Sequence edits to a minibinder against a Clostridium CxxC motif-containing protein

An arginine on one of the target's strands meets the starting binder in several ways at once: it packs against a phenylalanine, pairs its charge with a glutamate, and offers its backbone to a glutamine for hydrogen bonding. The target is a CxxC motif-containing protein from Clostridium, and the binder is a helical minibinder of 70 residues.

Target sequence: MIDKLICTVCPTACKISITENKEGNYQVAGNRCEKGKNYAIQEIENPVRIFTTTINIKGGNIKRLPVRSKEPVSKSIVTDLVKPVKEIEINAPVKKGDIIIENILGLGIDIVASRSVNIDDNY

Starting binder sequence: MSKEVREFIEEMFDLFEEQRRRKGFKSKIKLKKIIKDFRKEVKQMIKNGKSEVEIQNRFEEQEDIVNANL

Computed backbone of the complex, before any changes:
Amino acid sequence: MIDKLICTVCPTACKISITENKEGNYQVAGNRCEKGKNYAIQEIENPVRIFTTTINIKGGNIKRLPVRSKEPVSKSIVTDLVKPVKEIEINAPVKKGDIIIENILGLGIDIVASRSVNIDDNY
Amino acid sequence: MSKEVREFIEEMFDLFEEQRRRKGFKSKIKLKKIIKDFRKEVKQMIKNGKSEVEIQNRFEEQEDIVNANL
Repeated sequence: MIDKLICTVCPTACKISITENKEGNYQVAGNRCEKGKNYAIQEIENPVRIFTTTINIKGGNIKRLPVRSKEPVSKSIVTDLVKPVKEIEINAPVKKGDIIIENILGLGIDIVASRSVNIDDNY
Repeated sequence: MSKEVREFIEEMFDLFEEQRRRKGFKSKIKLKKIIKDFRKEVKQMIKNGKSEVEIQNRFEEQEDIVNANL
């Protein structure tokens, strides 16, 4: 068995089991509709994750600004996002939710601040 | 340790947990252990008097590990 998951397509919340047979094909059980089967297969074949990292921030009361993808991104590209994001340097202040990078790498995904960073009181 | 760095630490762990939840409703044991072990490491760094900069930089390294295990 590869995974068990709960379908989020509709309020029924089917418990879906996914197994891999000897031929490498996926067997899906527990879904009540085709959408649940497709959801389970997509999670196996094209998993998505929330990307997060920290970037350097100047003049702030902390030195590292946590940032995240506004939406989940394909797992396969998560590590590709690290270098372009870490090359960004920004100045305080920043508010939570501010777009740090718009449409990163042309993917239609914004990178946003995960917390606010105020100007250092001792600056 | 400053209030701002304490908040940074807890917010980073909240982000790690959100990343873990996205792996479906069944969490991966490996990622859960990675996060748990790192929380212990951060507590030890605080007890050992590591600087706020050292602690923040360690999170940068840990994020690479978490991202690689997503």

That arginine is the target's R64, and its partners are the binder's F8, E60 and Q56. Helices 1 and 3 of the binder supply most of the interface. Structures and outcomes alike are computed by prediction, not measured. Each mutant is built on and compared with the best design so far, called the working design.

1. Q19V replaces a helix 1 glutamine that hydrogen-bonds to the backbone of target I50 and rests against target I50 and T52. In this mutant, the binder's predicted hold on the target is weaker, and Q19 stays. No reliable bound arrangement emerges. Valine is shorter and has no hydrogen-bonding side chain, so the missing backbone link is a likely cause.

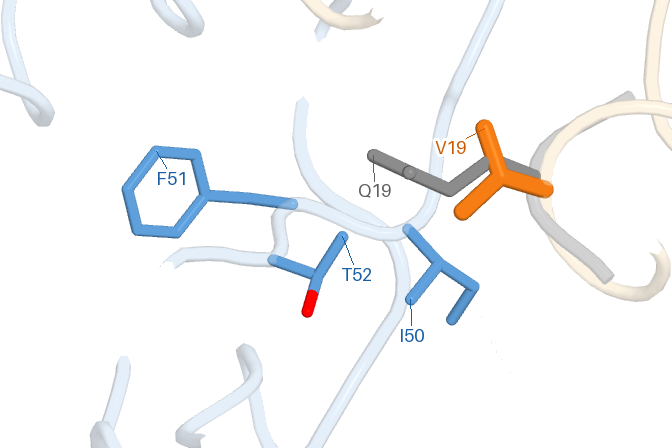
Q19V is shown with target I50, F51 and T52, with the old side chain gray, the new one orange and target residues blue. Only one of the repeated predictions is pictured each time, with dashes for its possible hydrogen bonds; the text goes by what most predictions agree on, which may be fewer bonds.

2. F25K puts lysine in place of a helix 2 phenylalanine that lies against target I6. Were the binder to take on this edit, the expected result would be a loss of binding, so it is dropped. The mutant's placement is uncertain, but a charged side chain is probably a poor substitute for an aromatic ring beside isoleucine.

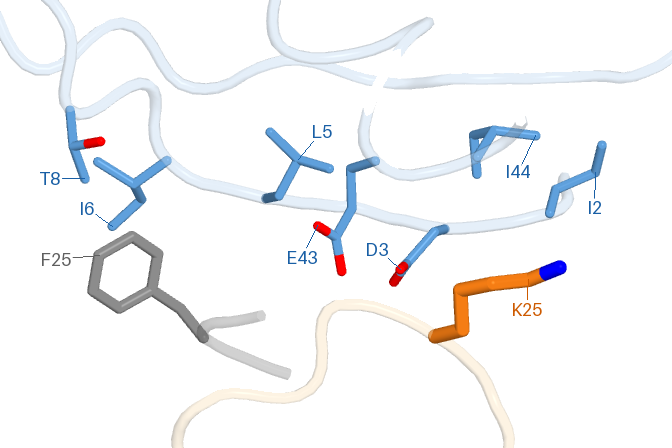
F25K is laid onto the earlier design's pose, near target residues including L5, I6 and T8.

3. E60D shortens the helix 3 glutamate that leans on target R64 and forms a salt bridge with it. The mutant behaves in prediction as a compromised binder and is set aside. Its contacts cannot be read with confidence. Aspartate keeps the charge but is one carbon shorter, so reach or geometry may be the difficulty in this particular sequence.

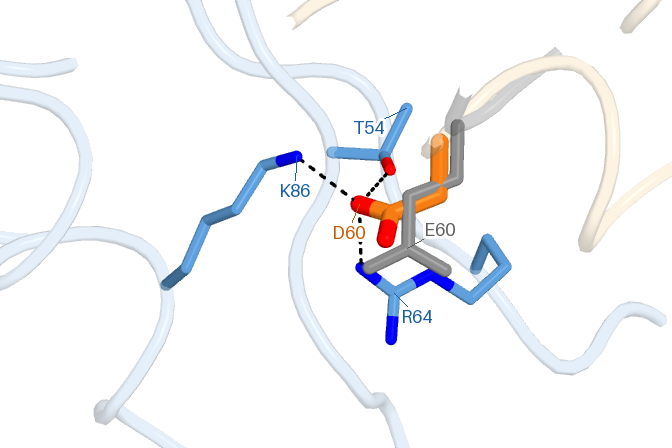
E60D is shown with target T54, R64 and K86.

4. F25W enlarges the binder's ring next to target I6. The way I read the prediction, this is a non-event for binding, and the working design keeps F25. Tryptophan spreads across target K4, L5 and I6 without any evident benefit. Set beside the lysine result, this suggests that either aromatic ring serves here and that extra area adds little.

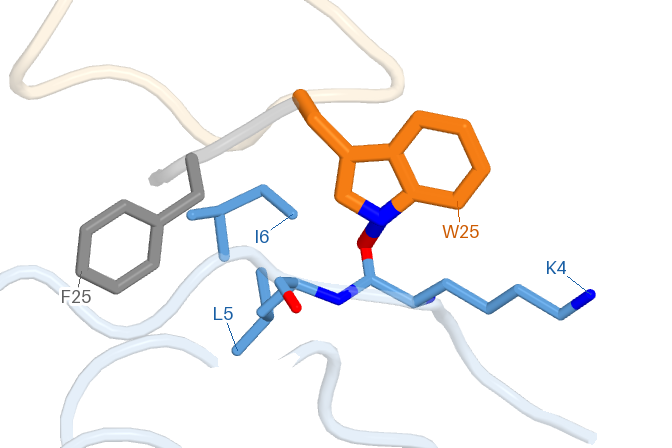
F25W is shown with target K4, L5 and I6, with the old binder laid onto the new pose.

5. E18S removes a helix 1 glutamate that touches target I50 and pairs with target R68. It would seem that the edit leaves predicted affinity lower, so E18 remains. The modelled complex is too uncertain to inspect. Serine is short and neutral, and giving up the salt bridge is a plausible cost.

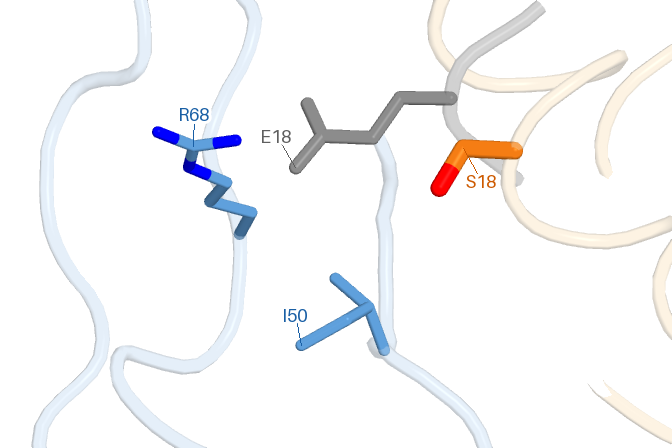
E18S is shown with target I50 and R68.

6. R20K exchanges one positive side chain for another at a helix 1 position with no consistent target contact. In this mutant, the binder's modelled hold is stronger, and R20K enters the working design. The lysine makes no lasting contact either, although binder N67 now rests against target F51. The contacts at the edited position do not explain the gain.

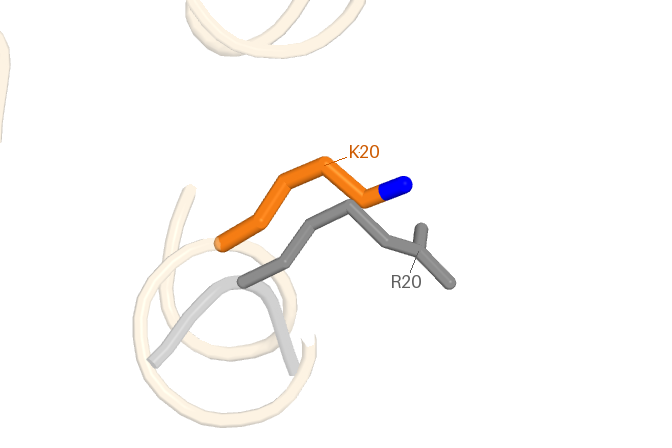
R20K is shown with no target residue close enough to be drawn.

7. E11T replaces a helix 1 glutamate that lies along target R115 and forms a salt bridge with it. Were the binder to take on E11T, the predicted result would be better binding, so the edit is carried forward. Threonine nestles against target P66, S114 and R115. Elsewhere, binder L15 meets target R68, binder R22 meets target R49, and target K86 trades its salt bridge from binder E60 to E63, while binder N67 leaves target F51. A compact side chain may fit this spot well enough to outweigh the lost charge pair.

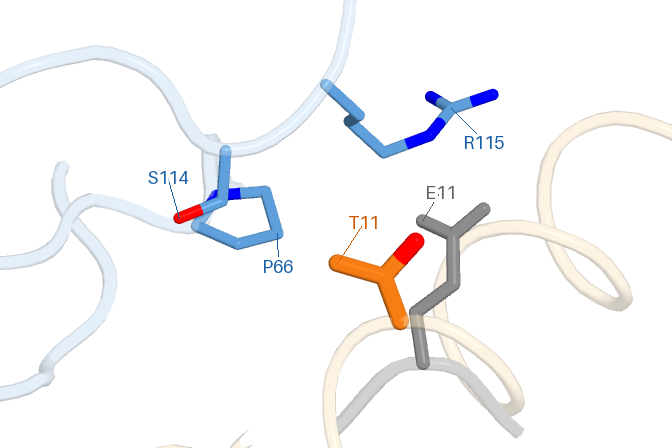
E11T is shown with target P66, S114 and R115.

8. E4L puts leucine early in helix 1, where glutamate touches target N61. The mutant behaves in prediction as a severely compromised binder and is discarded. No trustworthy pose is available to explain so large a drop. One possibility is that a greasy side chain suits the polar asparagine poorly; another is that the binder misses a negative charge near this basic site.

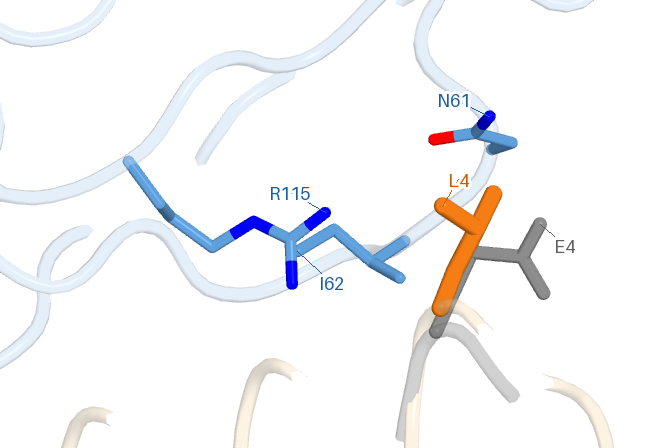
E4L is shown with target N61, I62 and R115.

9. R21D and L70P come together. Binder R21 only grazes target I6, while the terminal L70 rests on target R49 and hydrogen-bonds to it through its own backbone. As I see it, the pair is a large predicted loss for binding, and neither edit is kept. D21 brushes target T8, and P70 retains the hydrogen bond but lies against target K75. Among other shifts, binder F25 loses a backbone hydrogen bond with target K4, and binder E60 stops packing against target R64. The charge reversal, proline's rigidity or both could be responsible.

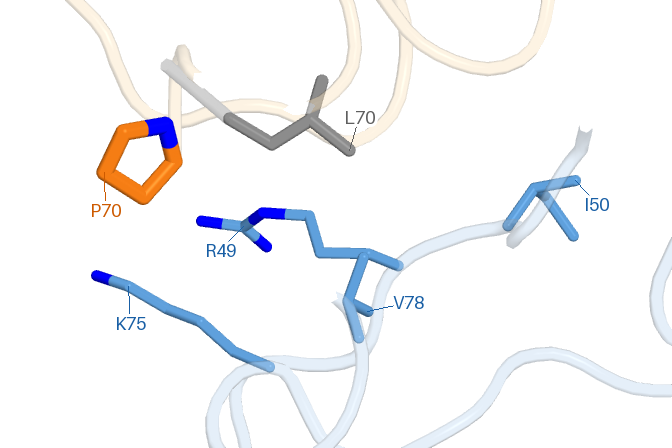
L70P is shown with target R49, I50, K75 and V78.

10. K23A and E60D alter a loop lysine close to the similarly charged target R49 and K75, and the glutamate paired with target R64. It would seem that together they leave computed affinity higher, and both join the working design. A23 only skims target R49. D60 forms salt bridges with target R64 and K86, hydrogen-bonds to target T54, and bonds to K86 through its own backbone as well. Relief of charge repulsion and this polar network are both plausible contributors. E60D alone fares worse in mutant 3, before R20K and E11T are present, so its value may depend on context, and neither edit can take sole credit.

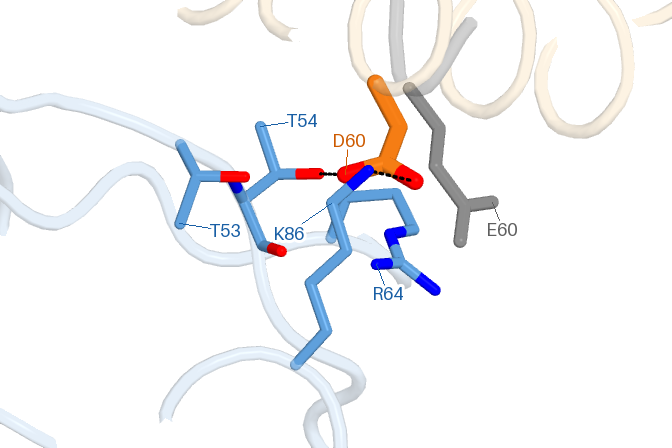
E60D is shown with target T53, T54, R64 and K86.

11. M12H and L70K change a helix 1 methionine lying against target T54 and P66, and the terminal leucine at target R49. In this mutant, the binder's predicted hold is far weaker, and the working design stands. H12 keeps target P66 but loses T54, while K70 touches target R49 and hydrogen-bonds to the backbone of target I50. Binder F8 also parts from target I62, and binder T11 from target P66 and R115. Histidine may disturb the packing along helix 1, and lysine brings a positive charge beside an arginine, but their effects cannot be separated.

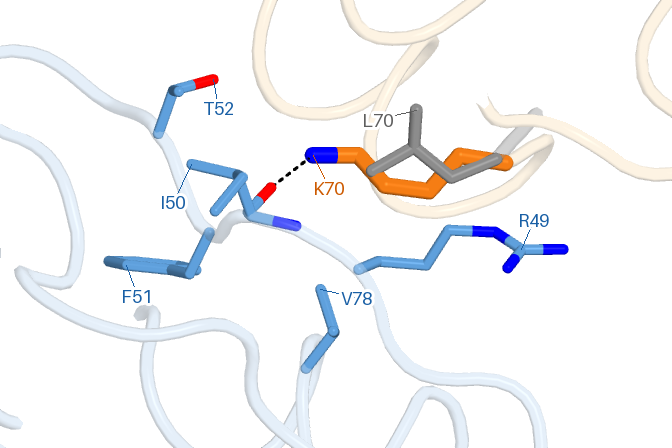
L70K is shown with target R49, I50, F51, T52 and V78.

12. A23Q and F25M replace an alanine in glancing contact with target R49 and a phenylalanine that by now has no regular partner on the target. Were the binder to take on both, the expected result would be a large loss of binding, so neither is retained. Q23 hydrogen-bonds to target R49, M25 meets target K4, and binder E63 gains hydrogen bonds to target T53 and T54. However, binder T11, L15 and D60 lose packing against target R115, S114 and T54, respectively. The new bonds perhaps fail to repay that looser fit, though neither edit can be singled out.

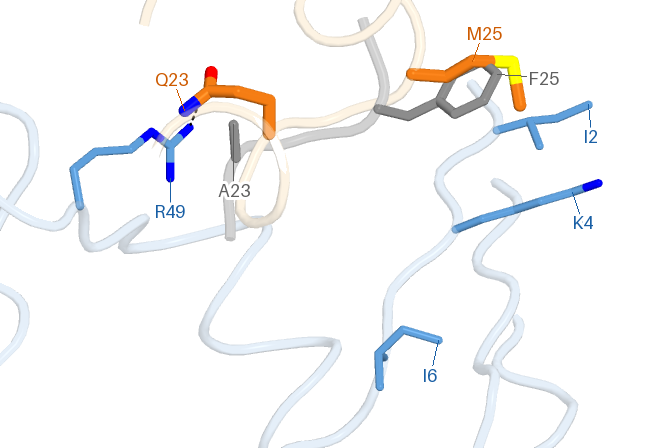
F25M and A23Q are shown with target I2, K4, I6 and R49.

13. E63A trims a helix 3 glutamate that sits against target T52 and T53. The mutant behaves in prediction as an improved binder and becomes the working design. Alanine makes only light contact with those threonines, and binder D60 stops packing against target T54, so no added contact accounts for the gain. Possibly a small, helix-favoring residue avoids the cost of partly burying a charge against the strand.

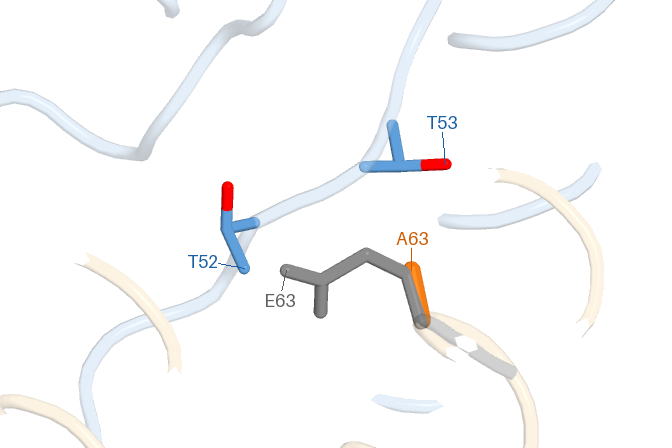
E63A is shown with target T52 and T53.

14. V53S puts serine in place of a helix 3 valine that scarcely reaches target K63. To my eye, the edit is a non-event for predicted binding, and the valine stays. Serine makes the same marginal contact, which suggests that this position contributes little to the interface.

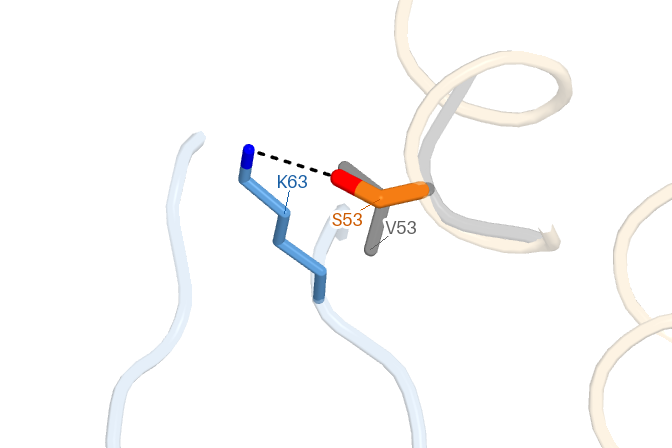
V53S is shown with target K63.

15. R22Q neutralizes a helix 1 arginine that rests on target I50. It would seem that the edit leaves modelled affinity about where it was, and it is not carried forward. Glutamine keeps the contact, and binder E18 also settles against target I50. The side chain's carbon stem may matter more here than its charged tip.

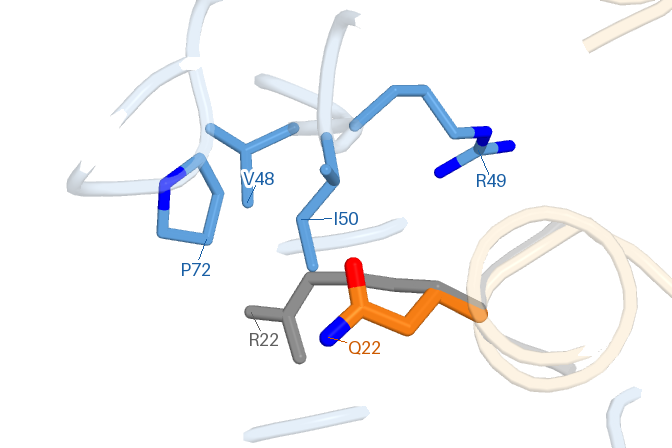
R22Q is shown with target V48, R49, I50 and P72.

16. D64E lengthens a helix 3 aspartate that forms a salt bridge with target K86. In this mutant, the binder's predicted hold is essentially unchanged, and D64 is retained. The glutamate finds no stable partner, and binder D60 loses its packing and backbone hydrogen bond with target K86. The salt bridge from D60 to that lysine persists, which may explain why these losses cost so little.

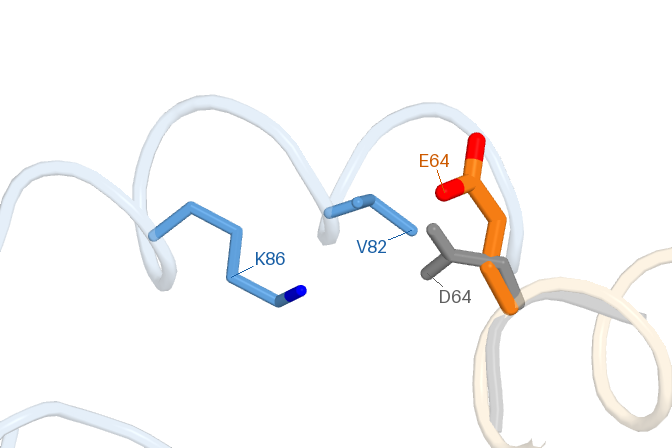
D64E is shown with target V82 and K86.

The best design overall is mutant 13, which carries E11T, R20K, K23A, E60D and E63A. It is predicted to bind far better than the starting design, and its interface is modelled with confidence.

Final binder sequence: MSKEVREFIETMFDLFEEQKRRAGFKSKIKLKKIIKDFRKEVKQMIKNGKSEVEIQNRFDEQADIVNANL

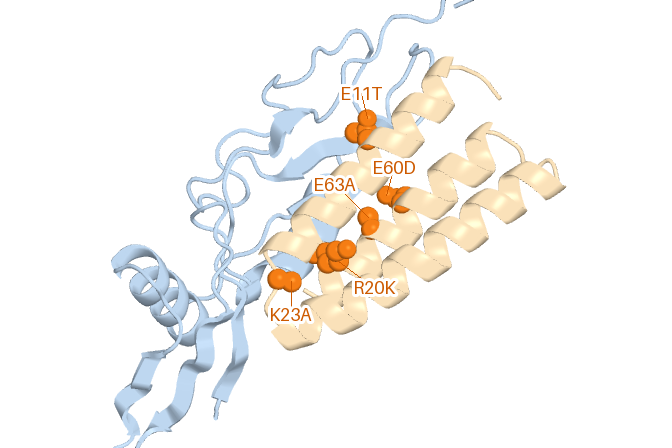
The whole final complex is shown with the target pale blue, the binder pale orange and the side chains that differ from the start as orange spheres.

On helix 1, the predictions favor nonpolar F8 and M12 over target T54 and P66, a compact T11 against target P66, S114 and R115, and L15 against target T52, R68 and S114. Of these, only position 11 is tested alone. Polar residues flank this patch: binder E4 meets target N61, E7 and E18 pair with target R115 and R68, and Q19 bonds to the backbone of target I50.

On helix 3, the favored design uses the amides of Q56 and N67 to hydrogen-bond to the target's backbone, an acid at position 60 to engage target R64 and K86, and a small residue at position 63. Aspartate at binder position 60 is favored only in a background that includes alanine at 23, and lysine is preferred to arginine at 20 for no visible reason. Binder positions 22, 53 and 64 tolerate the substitutions tried, and 25 accepts either aromatic ring tested.

The predictions argue against leucine at binder position 4, serine at 18, valine at 19 and lysine at 25. The paired edits also suggest, less firmly, keeping lysine away from target R49 and leaving the packing around target P66 undisturbed.